# Side-chain changes at a modelled nanobody interface with YbeY

The surface of endoribonuclease YbeY that this nanobody covers spans the face of a β-sheet, neighbouring helices and the loops that join them, and it mixes hydrophobic with polar and acidic side chains. The structures described here are computed, as is every judgement of whether a mutation strengthens, weakens or maintains binding; nothing is measured.

YbeY sequence: MKLNLSLQQAFKSPDLALKRAHIKKAIETTLDHVEVKTDSEIGIACVDHEQSHRLNLEYRGKDKSTNVLSFPSDIPEEVLPLLDARPLGDLVICIPVVLDEAIEQHKTAQAHFMHMLVHGTLHLLGYDHETSDEDAEEMEALEIEILAKLGLENPYQEQ

Starting nanobody sequence: EVQLVESGGGLVQPGGSLTLSCAASGSTEGLFLEAWYRQAPGKKRELVAGILNNGKIVYMDSVKGRFTISRDNAKNSVYLQMNSLRAEDTAVYYCAASYAGLYINGGRYWGQGTLVTVSS

Here is the predicted structure of the unmutated complex.
Amino acid sequence: MKLNLSLQQAFKSPDLALKRAHIKKAIETTLDHVEVKTDSEIGIACVDHEQSHRLNLEYRGKDKSTNVLSFPSDIPEEVLPLLDARPLGDLVICIPVVLDEAIEQHKTAQAHFMHMLVHGTLHLLGYDHETSDEDAEEMEALEIEILAKLGLENPYQEQ
Amino acid sequence: EVQLVESGGGLVQPGGSLTLSCAASGSTEGLFLEAWYRQAPGKKRELVAGILNNGKIVYMDSVKGRFTISRDNAKNSVYLQMNSLRAEDTAVYYCAASYAGLYINGGRYWGQGTLVTVSS
């Protein structure tokens, strides 16, 4: 499976210098884990508070920035088998929020950012943690397993 | 940004034909999927036919052999030829254009819809 990554780093921080290869690895590991076999495309935008806030208000009605916004591609199931590459959609990741949360949760900035990539990618694939306790447990279990494959600790443990 | 304008809807008897047109203005480069959708009263909007950027064409099963989608690149237009129309084809038909490799501004664009009524 080949992943075509479109990456926009509209905001950069010296406290988080992730390379394209790390971002691609996190997303590919997620896709492989849930057995996506079709070549895929994804857009990743790393943004500041202002851009995150504007999008969260416009599309979710929430007047604040947030760690990650998922914008899935709305492709009919009948079309999916005919695609050369599946467009997953976009993730918009607010780097300042990720950095703040990493400090608050006693994690490295890199570990928390990788978790946001895995979390957001599962959302683009249709997993959801807000519909039921069972859906939340399923999604969290996947995140734990995928992050372990990336060499990262269970993010749902207390520190 | 692209704007889409549908035309060609109307009232037609069973067994009749209509041609729907979708004229696009603005940039059409980078389009991933150009498609016709329809929505009957009380039902979800569903894909009728589409042209992918790789040249493949998709039809829903119930319209195969009766409907033909085509594109005129010189006119930036997509057409849906509907033949052998049935009562169940009655719906508002929407033209849609989607960009591949999306970020938010390159998402999906919809026309306003055109009503097709198939009735005796």

Numbering runs sequentially along each chain and follows no antibody scheme. In the starting design, the first current lead, CDR1 residue Phe32 rests on target Ile75 and Leu83, while framework residues Tyr37 and Leu47 meet target Pro76. In CDR2, Leu52 covers target Val79, Leu82 and Leu83, and Asn54, Lys56 and Val58 gather around target Leu82. In CDR3, the Tyr103 backbone hydrogen-bonds to target Asp90, Ile104 lies against target Leu55 and Phe71, and Arg108 pairs with target Asp74.

## Arg108Ser

Arg108Ser in CDR3 is predicted to be neutral, and the current lead stays. The arginine lies against target Asp74, forming a salt bridge and a hydrogen bond to its backbone. Serine gives up the charge pair but still hydrogen-bonds to the aspartate, which may be enough to compensate.

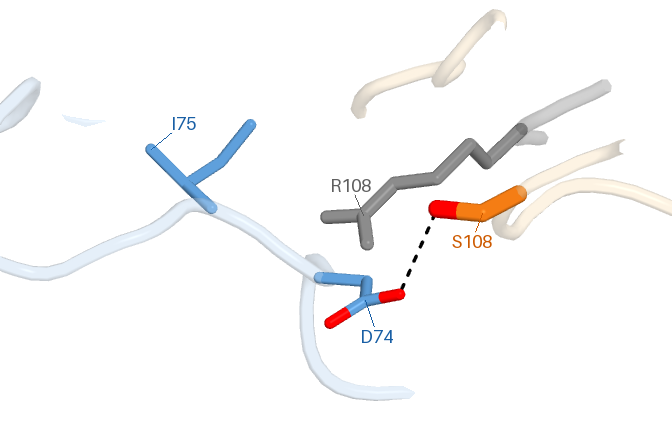
Arg108Ser beside target Asp74 and Ile75, with the old side chain gray, the new one orange and target residues blue. Here and below, any dashes link polar atoms that lie close in one sampled model; only those that persist from model to model count as bonds in the text.

## Tyr103Pro

With Tyr103Pro in CDR3, predicted binding is weaker. The tyrosine backbone hydrogen-bonds to target Asp90, whereas the proline candidate cannot be placed reliably on YbeY. Proline lacks an amide hydrogen and restricts the backbone, either of which might disturb the loop in this sequence context.

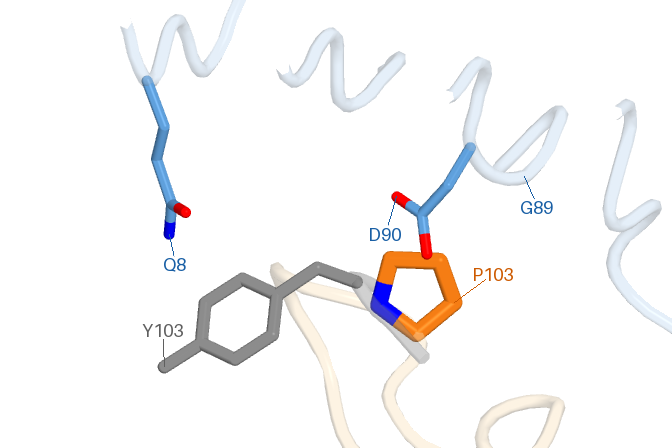
Tyr103Pro, laid onto the earlier pose, with target Gln8, Gly89 and Asp90.

## Asn54Leu and Leu102Arg

The candidate combining Asn54Leu in CDR2 with Leu102Arg in CDR3 ranks lower than the current lead. Binder Asn54 hydrogen-bonds to the backbone of target Leu82, which a leucine side chain cannot do, and binder Leu102 only grazes target Gly43 and Asp90. No dependable model of the new complex emerges, and either mutation could be responsible.

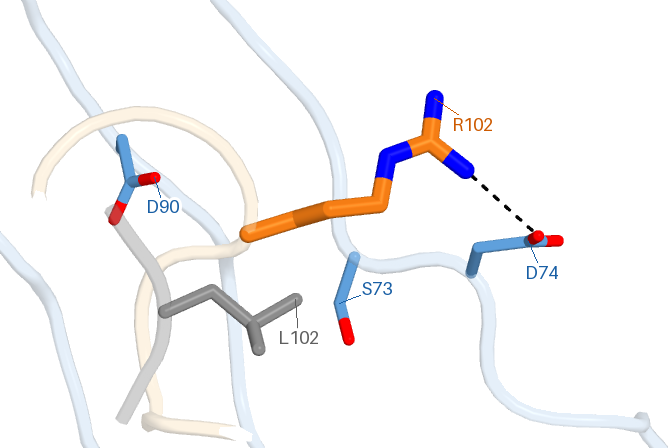
Leu102Arg with target Ser73, Asp74 and Asp90.

## Ile57Leu

Ile57Leu in CDR2 leaves predicted binding about the same and is not retained. Both isomers make only marginal contact with target Leu82. Although the nanobody shifts on the target, side-chain branching at this peripheral position seems to matter little.

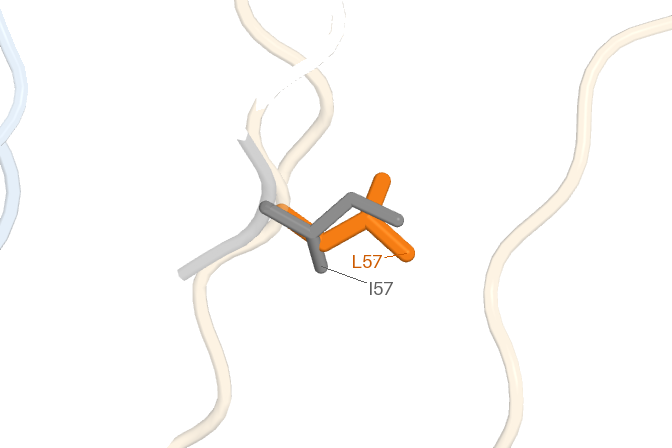
Ile57Leu, with no target residue near enough to be drawn.

## Leu102Asn and Tyr103His

Together, Leu102Asn and Tyr103His are expected to hurt. In the current lead, this CDR3 segment brushes target Gly43 and forms a backbone hydrogen bond to target Asp90; the candidate's placement is uncertain. Histidine could in principle keep that bond, so the cost may lie in making the segment more polar.

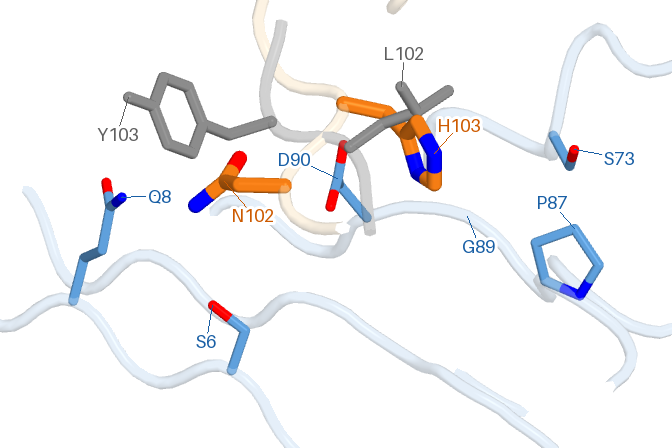
Leu102Asn and Tyr103His among target residues including Gln8, Ser73 and Asp90.

## Leu52Tyr

Leu52Tyr in CDR2 is predicted to be deleterious. Leucine fits against the hydrophobic cluster of target Val79, Leu82 and Leu83, and with tyrosine no convincing binding arrangement is found. A rigid ring with a polar tip may be too bulky for this site.

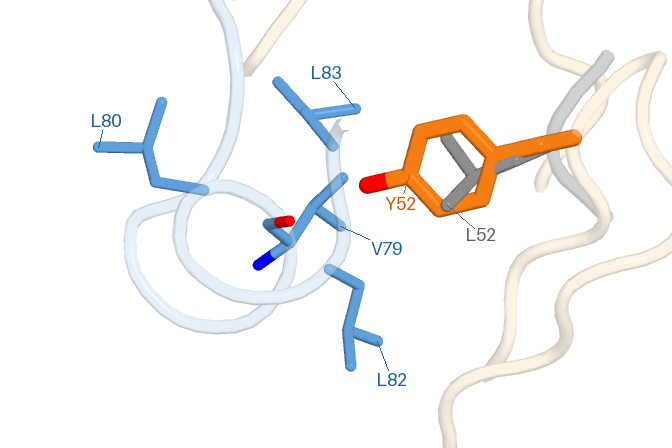
Leu52Tyr, superimposed on the earlier pose, with target Val79, Leu80, Leu82 and Leu83.

## Ala100Arg, Gly101Leu, Tyr103Pro and Ile104Val

A CDR3 carrying Ala100Arg, Gly101Leu, Tyr103Pro and Ile104Val ranks level with the current lead, which is kept. Binder positions 100 and 101 previously have no steady contact; now Arg100 forms a salt bridge with target Glu41, and Leu101 skims the sheet. Binder Pro103 rests on target Asp90 and Val92, while Val104 leaves target Leu55 and Phe71 for a faint contact with target Gln8.

The backbone hydrogen bond to target Asp90 passes from binder residue 103 to Leu102. This rearrangement may explain why proline is tolerated here although it is unfavourable alone.

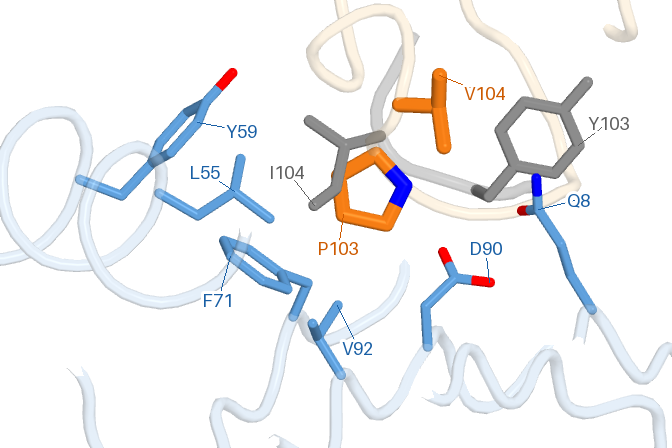
Tyr103Pro and Ile104Val with target Gln8, Leu55, Tyr59, Phe71, Asp90 and Val92.

## Leu33Thr and Ile104Val

Predicted binding is weaker when Leu33Thr in CDR1 accompanies Ile104Val in CDR3. Binder Leu33 lightly touches target Pro76, and binder Ile104 sits on target Leu55 and Phe71. Both mutations remove hydrophobic surface, but the new contacts are unresolved and this candidate cannot separate their effects.

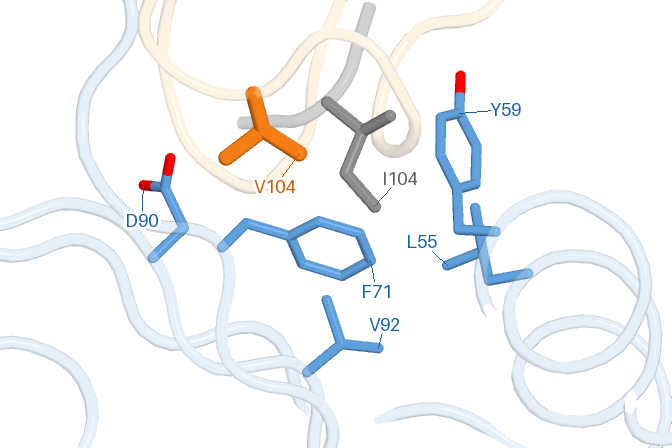
Ile104Val with target Leu55, Tyr59, Phe71, Asp90 and Val92.

## Leu52Phe and Tyr103Lys

The pairing of Leu52Phe and Tyr103Lys ranks lower. It alters both the CDR2 contact with target Val79, Leu82 and Leu83 and the CDR3 residue bonded to target Asp90, leaving no trustworthy pose. The result fits a poor tolerance for rings at binder position 52, although the lysine may also contribute.

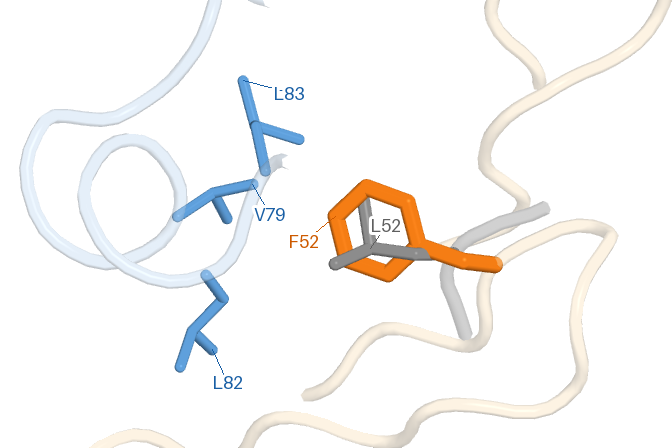
Leu52Phe, laid onto the earlier pose, with target Val79, Leu82 and Leu83.

## Leu31Phe and Phe32Leu

Exchanging adjacent CDR1 residues through Leu31Phe and Phe32Leu is predicted to be beneficial, and this candidate becomes the current lead. Binder Leu32 covers target Ile75 and Leu83 as phenylalanine does, and position 31 has no steady contact in either form. Elsewhere, binder Arg108 loses its hydrogen bond to the backbone of target Asp74. These contacts do not explain the gain.

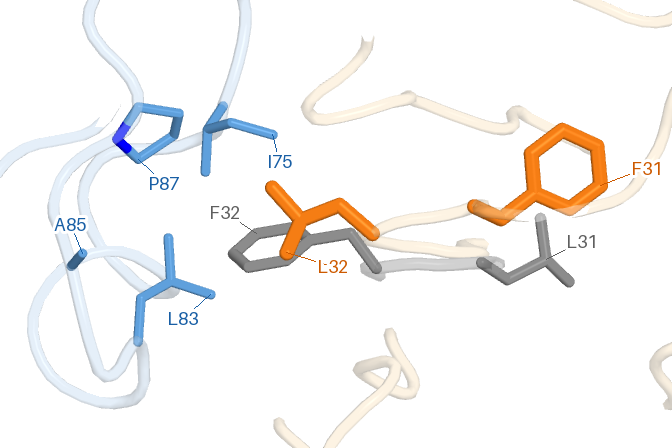
Phe32Leu and Leu31Phe with target Ile75, Leu83, Ala85 and Pro87.

## Leu32Phe and Asn105Asp

Leu32Phe in CDR1 with Asn105Asp in CDR3 is expected to hurt. Binder Leu32 contacts target Ile75 and Leu83, and binder Asn105 just reaches target Tyr59; neither replacement can be positioned with confidence. The restored ring might crowd CDR1 beside Phe31, or the added negative charge might suit this acidic surface poorly.

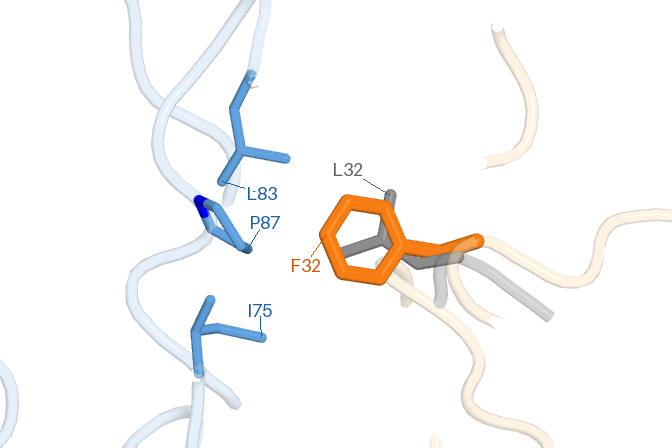
Leu32Phe with target Ile75, Leu83 and Pro87.

## Tyr103Pro and Asn105Ser

The CDR3 mutations Tyr103Pro and Asn105Ser are jointly predicted to be deleterious. In the current lead, Tyr103 lies on target Ala45 and Asn105 grazes target Tyr59, whereas the candidate has no well-defined pose. Proline is a plausible cause, given its effect alone, but serine is not tested separately.

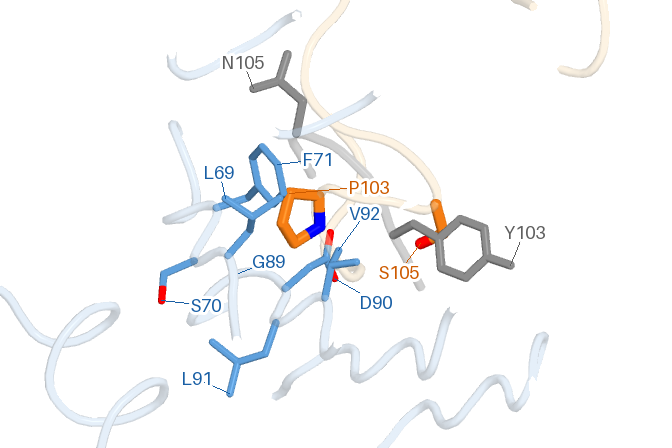
Tyr103Pro and Asn105Ser, overlaid on the earlier pose, with target residues including Phe71, Asp90 and Val92.

## Leu32Tyr, Asn54Lys, Gly101Arg and Leu102Tyr

Changing all three CDRs with Leu32Tyr, Asn54Lys, Gly101Arg and Leu102Tyr gives weaker predicted binding. The mutations replace a leucine on target Ile75 and Leu83, an asparagine bonded to the backbone of target Leu82, and residues at the edge of target Asp90. Every replacement is larger, so crowding is possible, but the model is too uncertain to implicate any one of them.

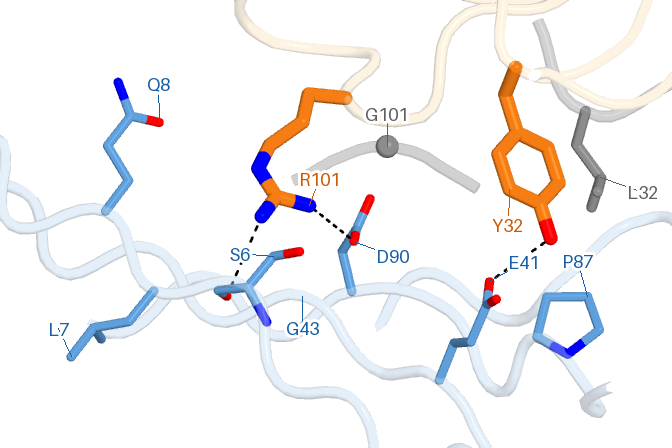
Leu32Tyr and Gly101Arg with target residues including Glu41, Gly43, Pro87 and Asp90.

## Ile104Val

On its own, Ile104Val ranks higher and is carried forward. Isoleucine contacts target Leu55 in a helix, whereas valine lies on the sheet against target Gly43, Ile44, Ala45 and Asp90, with a backbone hydrogen bond to that aspartate. The backbone of binder Ala100 gains a hydrogen bond to target Ser73, and binder Arg108 regains its bond to the backbone of target Asp74.

The smaller side chain appears to let CDR3 settle differently. Its earlier unfavourable pairing with Leu33Thr may therefore reflect the threonine or the different CDR1 background.

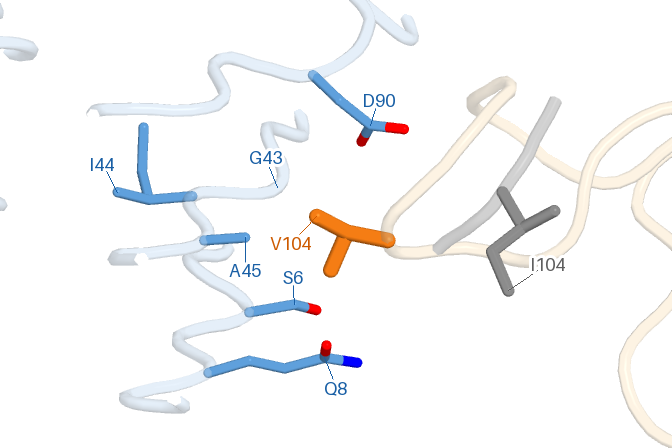
Ile104Val, with the old binder laid onto the new pose, near target residues including Gly43, Ile44, Ala45 and Asp90.

## Ile57Thr, Tyr99Pro, Ala100Arg and Gly101Arg

Ile57Thr in CDR2 with Tyr99Pro, Ala100Arg and Gly101Arg in CDR3 is expected to help, and all four enter the current lead. Where glycine only skims the surface, binder Arg101 forms salt bridges with target Glu41 and Asp90. Binder Thr57 and Arg100 lightly touch target Leu82 and Asp90, respectively, and Pro99 loses the tyrosine's slight contact with target Ile75.

Binder Tyr103 trades its backbone bond to target Asp90 for packing there and a hydrogen bond to target Gln8, while the Asn105 backbone bonds to target Tyr59. Binder Tyr37 and Asn54 lose their contacts with target Pro76 and Leu82. Charge pairing by Arg101 plausibly outweighs these losses, although no candidate isolates it.

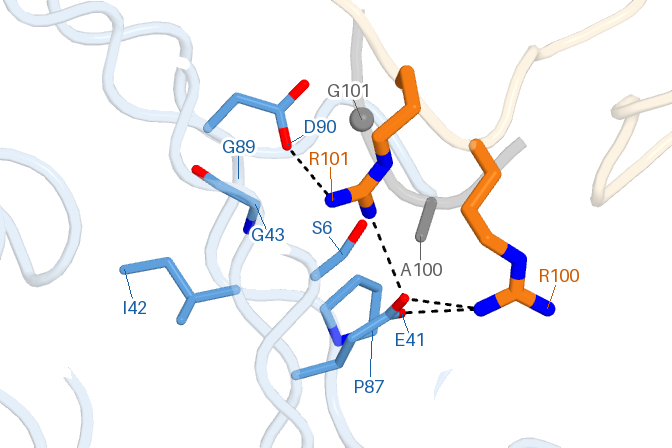
Gly101Arg and Ala100Arg with target residues including Glu41, Gly43 and Asp90.

## Asn105Trp and Arg108His

Predicted binding is weaker with Asn105Trp and Arg108His in CDR3. Tryptophan loses the backbone hydrogen bond to target Tyr59 and finds no lasting contact in return. Histidine still touches target Asp74 but lacks the arginine's salt bridge and hydrogen bond, in keeping with a shorter, mostly uncharged side chain. Either loss could account for the result.

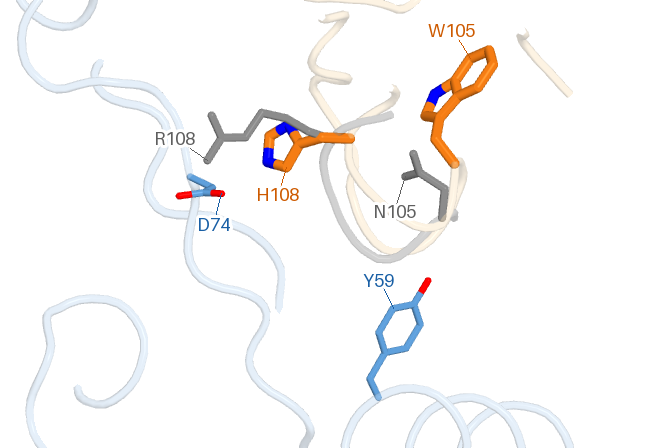
Arg108His and Asn105Trp with target Tyr59 and Asp74.

## Gly30Arg and Ser98Arg

The candidate with Gly30Arg in CDR1 and Ser98Arg in CDR3 ranks higher and becomes the current lead. Serine scarcely reaches target Asp74 and Ile75, whereas binder Arg98 forms a salt bridge with the former and lies along the latter. Binder position 30 remains without a steady partner.

Binder Arg101 adds packing on target Gly43, Leu32 loses its packing on target Ile75, and Arg108 keeps only its salt bridge to target Asp74. The new charge pair is the likeliest explanation, but a longer-range effect of binder Arg30 is not excluded.

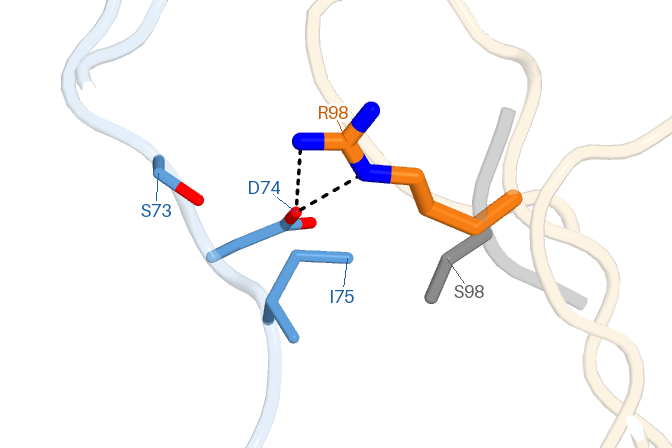
Ser98Arg with target Ser73, Asp74 and Ile75.

## Arg98Thr, Arg101Leu, Asn105Ser and Gly106Ser

Arg98Thr, Arg101Leu, Asn105Ser and Gly106Ser in CDR3 are together predicted to be strongly deleterious, so the current lead stands. Threonine keeps contact with target Ile75 but loses the salt bridge to target Asp74, and leucine cannot pair with target Glu41 or Asp90. The backbone hydrogen bonds from binder positions 105 and 106 to target Tyr59 also disappear.

The nanobody shifts, losing packing contacts with target Phe71, Glu78 and Leu82, although binder Lys56 gains a salt bridge to target Asp84. The large decline probably reflects the removal of several polar anchors at once.

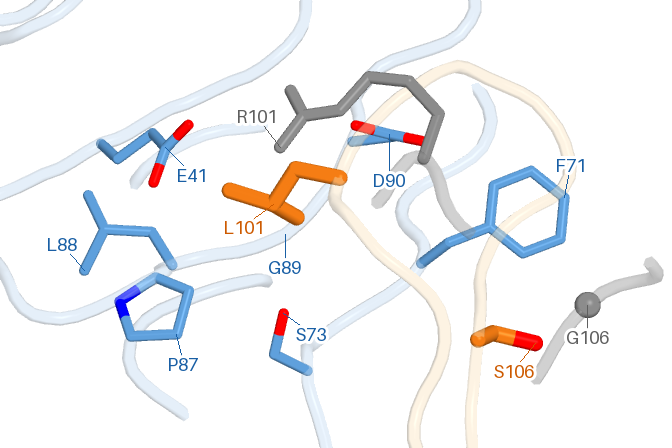
Arg101Leu and Gly106Ser with target residues including Glu41, Phe71, Ser73 and Asp90.

## The final design and what YbeY favors

The best design overall is the candidate that adds Gly30Arg and Ser98Arg to the retained Leu31Phe, Phe32Leu, Ile57Thr, Tyr99Pro, Ala100Arg, Gly101Arg and Ile104Val. It ranks far higher than the start, and its interface is predicted with moderate confidence.

Final nanobody sequence: EVQLVESGGGLVQPGGSLTLSCAASGSTERFLLEAWYRQAPGKKRELVAGILNNGKTVYMDSVKGRFTISRDNAKNSVYLQMNSLRAEDTAVYYCAARPRRLYVNGGRYWGQGTLVTVSS

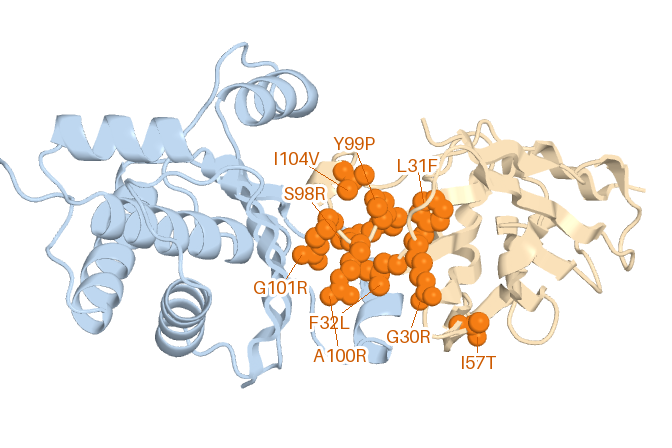
The final complex, with YbeY pale blue, the nanobody pale orange and side chains that differ from the start as orange spheres.

The predictions favor long, positively charged CDR3 side chains facing the target's acidic residues: binder Arg101 at target Glu41 and Asp90, and binder Arg98 and Arg108 at target Asp74. They also favor a loop shape that offers backbone hydrogen bonds, from binder Leu102 to target Asp90 and from binder Asn105 and Gly106 to target Tyr59. Binder Tyr103 supplies a ring over target Ala45, Phe71 and Val92, along with a hydrogen bond to target Gln8. Valine is preferred to isoleucine at binder position 104 where tested alone, although it is not a main contact in the final model.

On the hydrophobic stretch from target Pro76 to Leu83, the favored design uses aliphatic side chains at binder Leu33, Leu47, Leu52 and Val58, supported by Lys56. The predictions argue against an aromatic ring at binder position 52, proline at 103 without accommodating changes nearby, and removing CDR3 salt bridges together with the backbone bonds to target Tyr59. Most of these preferences come from combined mutations, so they apply most safely in the loop context in which they appear.